# Reading a nanobody interface on DRP58_08955

The surface covered by this nanobody is mostly one helix, along with neighbouring strands and loops, of the UPF0102 protein DRP58_08955 from Spirochaetota. It mixes charged side chains with hydrophobic ones. All structures and outcomes here are computed predictions, untested by experiment.

Target sequence: MNNISSSRQKVELGEKGEKIAEEYLKDCGYQILKRNYMVGHSDIDILAKNNDFLVFIEVRTKSNSDRGMPEDTLTKKKLWRMKKTAELYITFNHYQGLARLDAVCIVLDNLDKVRHIEHYEGVG

Starting nanobody: QVQLVESGGGLVQAGGSLRLSCAASGYTSSIVATGWFRQAPGKEREGVAAMDWGDDAKLYADSVKGRFTISRDKGKNTVYLQMDSLKPEDTATYYCAADNNDFFALAFFQWGQGTQVTVSS

Folding the sequences together gives this model.
Amino acid sequence: MNNISSSRQKVELGEKGEKIAEEYLKDCGYQILKRNYMVGHSDIDILAKNNDFLVFIEVRTKSNSDRGMPEDTLTKKKLWRMKKTAELYITFNHYQGLARLDAVCIVLDNLDKVRHIEHYEGVG
Amino acid sequence: QVQLVESGGGLVQAGGSLRLSCAASGYTSSIVATGWFRQAPGKEREGVAAMDWGDDAKLYADSVKGRFTISRDKGKNTVYLQMDSLKPEDTATYYCAADNNDFFALAFFQWGQGTQVTVSS
């Protein structure tokens, strides 16, 4: 019961963060291609194009009450998996251009208003 | 440079099976992923299956999921496409490709010559 309710709250927080990240990226001139796209064993939170880059974006969202910063969850293992997921997509679609991994890290306050957004270009 | 040689194509009745092979030679240590593609007359070349060589993750086109299996023999640098429950719409020239660039560099694909698969009704 409590675990199910807590799990739903985390999913809802992540979904809010992804919507915020998408709007932020659009405002920055990114063309959103896909959201929550399953590739192999993982998904890509946001796939976008910016200038000549195909950009694979991981969205990390924390509430103000969580410990640490959102970017602290970008472990070496997670970045490795993001890279492998991107490589598989690139191969499958025969993409022959520049590609980049990004992270968009969001902190929400207890009213679900954005306290902080940080966009990290090239996190691989 | 990587060289790719495909084999295993042919004529088969609907419901039948074929196994395609793609032997890679040359600078194979740079390969990060391989894929199978197909092109029917008047159509664009489309991805069929891909496999990452680092973690063996696989991706399939929706039209072939559950019927086709990509795999490889690491000892022989050979990639396979097992094609089961073949349908006439699977008729195409099948190509193997290797992606042998690092993620942060421009992708550099090497292609095989293609092998014909014809599925009769």

Numbering runs sequentially along each chain, not by an antibody scheme. Mutations are always in the binder. Each mutant is built on and compared with the template, the best design so far.

## Mutant 1

Is D55H+L59F predicted to gain or lose affinity?

It likely loses a great deal. In the template's CDR2, D55 rests against target W80 and K84, and L59 against target V39, L88 and F92. The mutant has no reliable pose. The new rings may crowd these sites, but their effects cannot be separated.

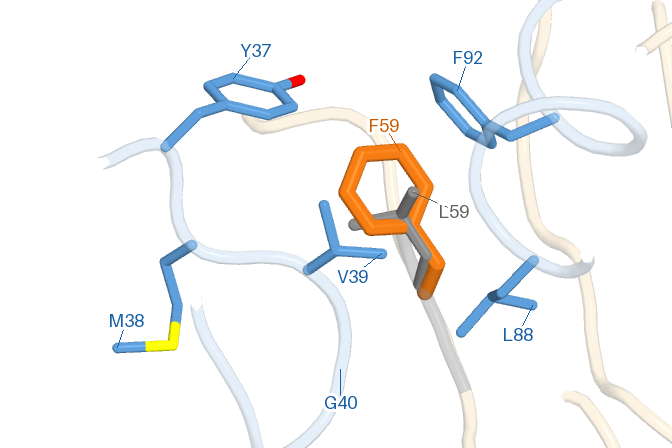
L59F, overlaid on the template's pose near target V39, L88 and F92, with the old side chain gray, the new one orange and the target blue. In every panel, a dashed line is a polar contact in that particular model; the discussion ignores those that don't recur across predictions.

## Mutant 2

What is the predicted binding outcome of A57V+L59S?

Binding is expected to be severely impaired. In CDR2, A57 only grazes target H41 and L88, while L59 meets a hydrophobic patch. No convincing complex emerges, perhaps because polar serine suits that patch poorly or valine needs more room.

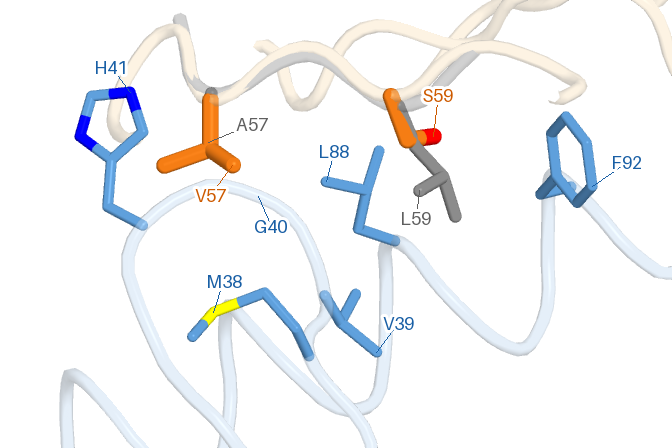
A57V+L59S, overlaid on the template's pose near target H41, L88 and F92.

## Mutant 3

Could D102G+F103I+L106P boost predicted binding?

Yes, it likely does, and this mutant becomes the template. In CDR3, G102 brushes target E87 where aspartate brushed K83. I103 keeps phenylalanine's contacts with target K83, A86, I90 and L101, but drops E87 and A99. P106 retains target L98 and loses G97, while binder V32 gains E87. Shedding a negative charge near E87 or reshaping the loop may help, though no mutation is tested alone.

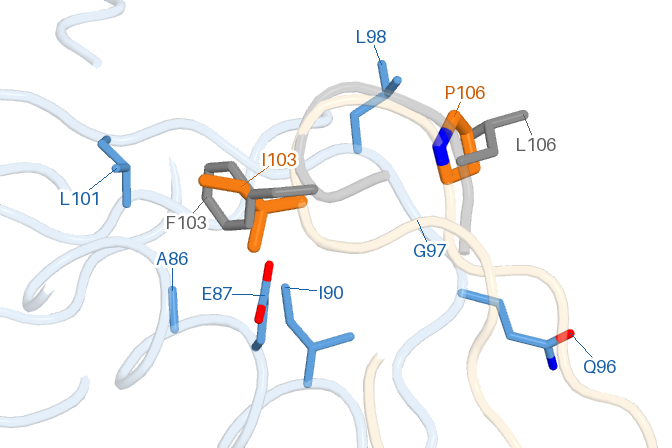
F103I+L106P beside target A86, I90, L98 and L101.

## Mutant 4

Does A50L+I103R impair predicted binding?

Yes, severely. A50 in CDR2 lies against target F92, and I103 occupies a largely hydrophobic site bordered by target K83. The mutant cannot be placed with confidence. Leucine may be too bulky, or arginine's charge unwelcome.

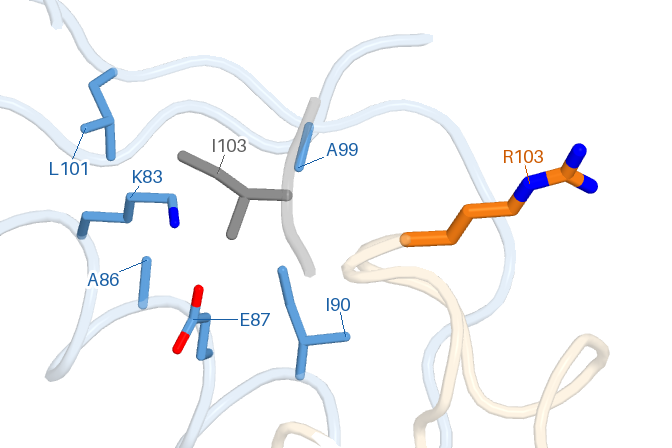
I103R, overlaid on the template's pose near target K83, I90 and L101.

## Mutant 5

Is T34I+G35N likely to gain or lose affinity?

A large loss is predicted. Both original CDR1 residues make only slight contact with target T91, and the mutant has no dependable pose. Those contacts do not explain the loss, which might arise within the nanobody's own fold.

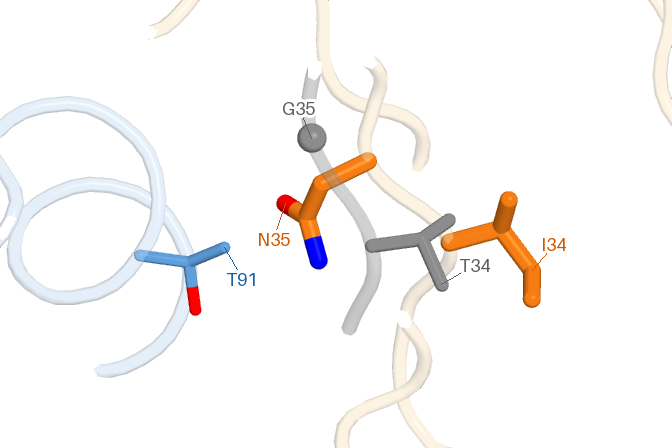
T34I+G35N near target T91.

## Mutant 6

How does G54L+G102D+A107S fare in the prediction?

Computed binding is much weaker. G54 in CDR2 skims target W80 and K84, G102 skims E87, and A107 in CDR3 lies at the edge of I90 and Y95 to G97. No credible pose remains. Replacing two glycines may restrict the loops, although the starting design accommodates D102.

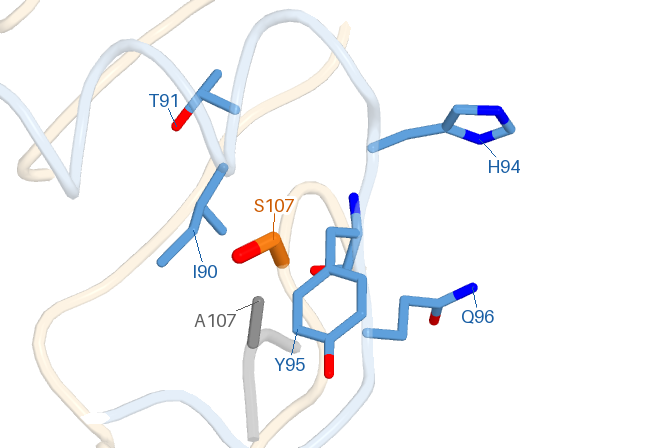
A107S, overlaid on the template's pose near target I90, Y95 and Q96.

## Mutant 7

Could V32T+A50V+G54K strengthen modelled binding?

No, it likely weakens it sharply. V32 in CDR1 leans on target E87, A50 on F92, and G54 lies near K84. The mutant's placement is uncertain. Valine may crowd target F92, or the new lysine may repel K84.

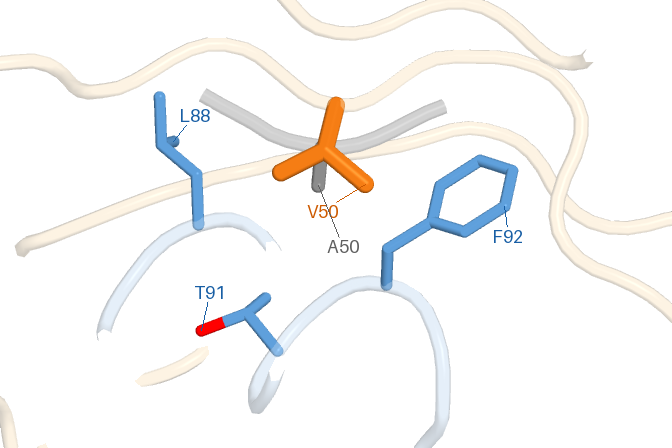
A50V beside target L88, T91 and F92.

## Mutant 8

Does A50L+F104K+P106T harm predicted binding?

Yes, greatly. A50 contacts target F92, while F104 and P106 in CDR3 contact K83 and L98 respectively. Again no reliable pose is found. Enlarging A50 is a recurring suspect, but lysine at 104 could also be repelled by target K83.

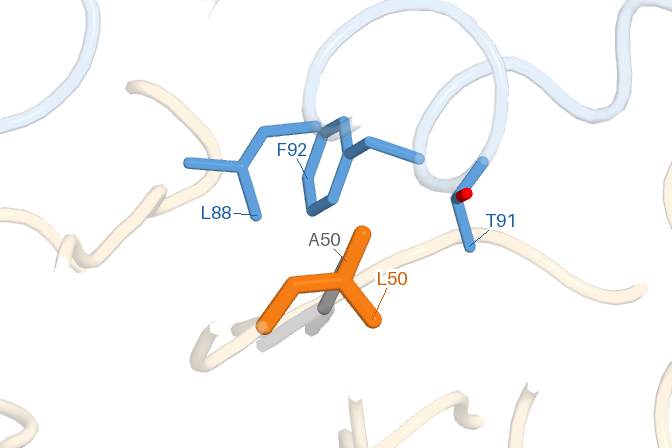
A50L beside target L88, T91 and F92.

## Mutant 9

Is D52N+K58T expected to gain or lose affinity?

It likely gains, and becomes the template. In CDR2, D52 sits close to the like charge of target E87. Neutral N52 instead hydrogen-bonds to E87 and to the K84 backbone, and packs against K84 and L88. Where K58 hardly reaches target G40 and L88, T58 forms a backbone-to-backbone hydrogen bond with G40. Trading repulsion for hydrogen bonds is a plausible explanation, and both mutations may contribute.

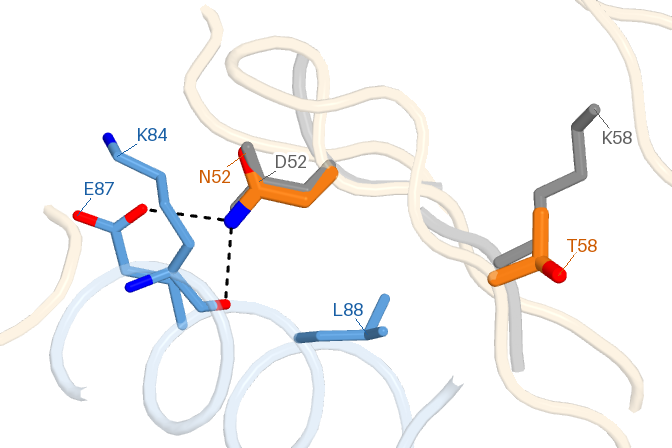
D52N+K58T with target K84, E87 and L88.

## Mutant 10

What binding outcome is predicted for D99Y+F109W?

Binding is expected to improve, and both CDR3 mutations join the template. Y99 gives up aspartate's hydrogen bond to target T91 but spreads across E87, I90 and T91. W109 keeps target T91 and H94, exchanging Q96 for I90. Elsewhere, binder A50, A61 and F104 gain contacts, while N52, I103 and P106 each lose one. The larger rings probably cover the helix better, and another acid leaves the vicinity of E87.

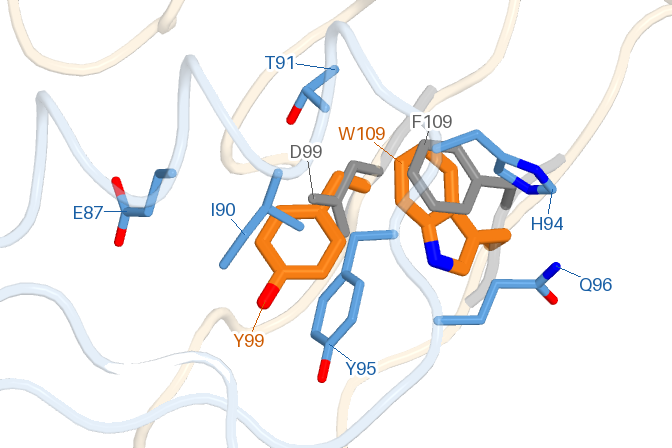
D99Y+F109W against target E87, I90, T91 and H94.

## Mutant 11

Could G35A+Y99D boost computed binding?

No, a steep drop is predicted. G35 scarcely meets target T91, whereas Y99 covers E87, I90 and T91. The mutant has no trustworthy pose. Earlier templates accommodate D99, so suspicion also falls on adding a side chain at 35.

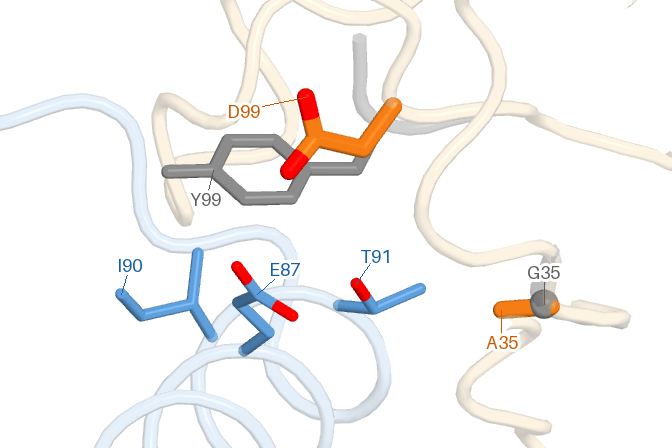
G35A+Y99D, overlaid on the template's pose near target E87, I90 and T91.

## Mutant 12

Does V32Y+G54L+Y99F impair modelled binding?

Yes, heavily. Y32 barely keeps valine's contact with target E87, and F99 loses I90. L54 now packs against target W80 and K84, but binder D55 loses W80 and A50 loses T91. N52 regains target L88 yet forfeits its hydrogen bond to E87. The added bulk may disturb neighbouring contacts.

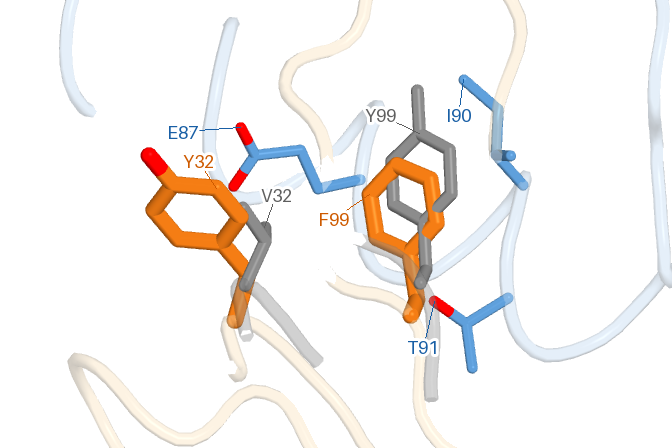
V32Y+Y99F beside target E87, I90 and T91.

## Mutant 13

Is N52K+F104K likely to gain or lose affinity?

It is predicted to lose heavily, and the pose changes. K52 abandons target K84 and E87 for a salt bridge with D43, a hydrogen bond to T85 and packing against M38 and L88. F104 contacts target K83, L101 and G124, but K104 finds no lasting partner. The new salt bridge apparently cannot replace what is lost.

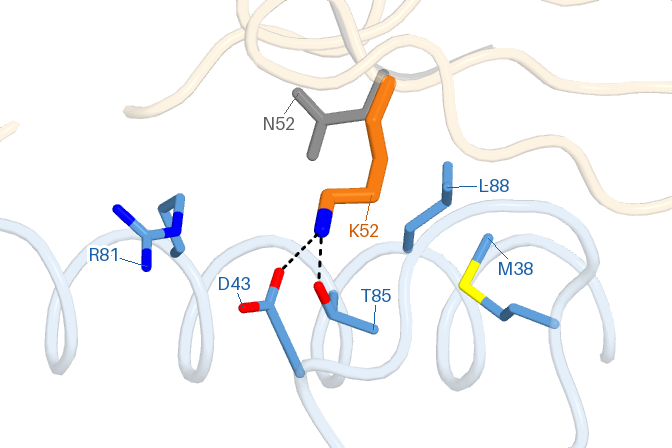
N52K near target M38, D43 and T85, with the old binder overlaid on the new pose.

## Mutant 14

What is the expected binding outcome of L59A+Y99P?

Predicted binding is about unchanged, and the template stays. A59 still reaches target L88 and F92, though not V39, and P99 only grazes T91. Binder I103 gains target E87 and P106 gains L98, while A61, I103 and F104 each lose a contact. CDR3 may adjust to compensate; neither large side chain appears indispensable.

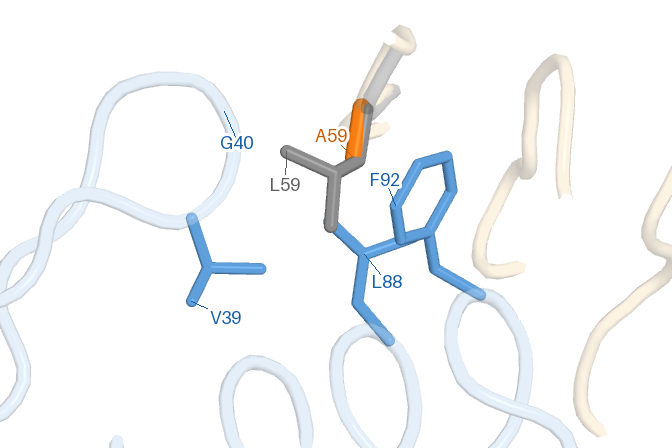
L59A beside target V39, L88 and F92.

## Mutant 15

Could Y99G+F104D improve predicted binding?

No, it likely reduces it. G99 makes no persistent contact, and D104 trades phenylalanine's packing for a backbone hydrogen bond with target A99, which binder I103 no longer touches. Binder N101 picks up target E87, and A107 and W109 pick up Q96. These gains seem too small to offset two lost rings.

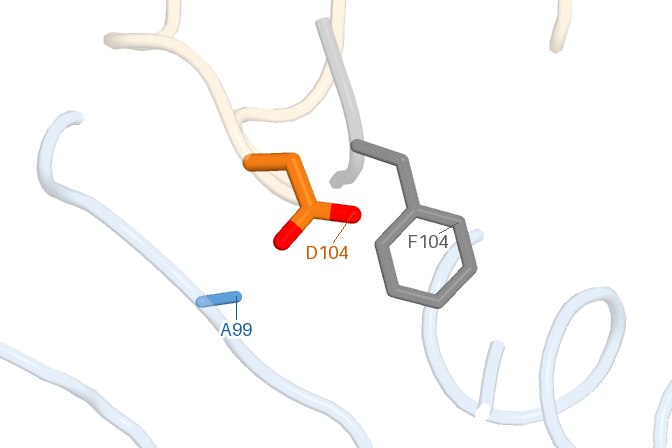
F104D near target A99, with the old binder overlaid on the new pose.

## What this target wants from a binder

The best design is mutant 10, carrying D52N+K58T+D99Y+D102G+F103I+L106P+F109W. Its interface is modelled with confidence, and its predicted binding is far better than the starting nanobody's.

Final sequence: QVQLVESGGGLVQAGGSLRLSCAASGYTSSIVATGWFRQAPGKEREGVAAMNWGDDATLYADSVKGRFTISRDKGKNTVYLQMDSLKPEDTATYYCAAYNNGIFAPAFWQWGQGTQVTVSS

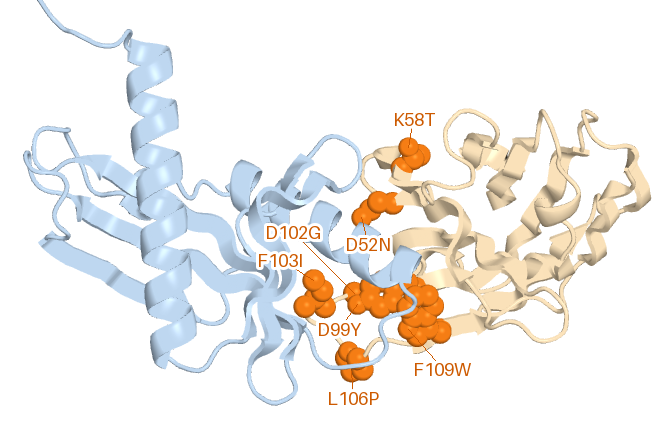
The final complex, target pale blue and binder pale orange, with side chains that differ from the start as orange spheres.

The predictions favor hydrophobic cover for target I90, T91, F92 and H94, supplied by binder Y99, I103 and W109, with F37 and W111 from the framework. Beside target E87, they favor a neutral hydrogen-bonding residue, N52, over an acid. They also favor an aromatic at binder 104, reaching target L101, and an aliphatic at 59, facing L88 and F92. Alanine at 59 with proline at 99 is tolerated.

The predictions argue against enlarging binder G35, A50 or G54, and against charge at 103 or 104. Every mutant changes several positions, so these preferences remain inferences.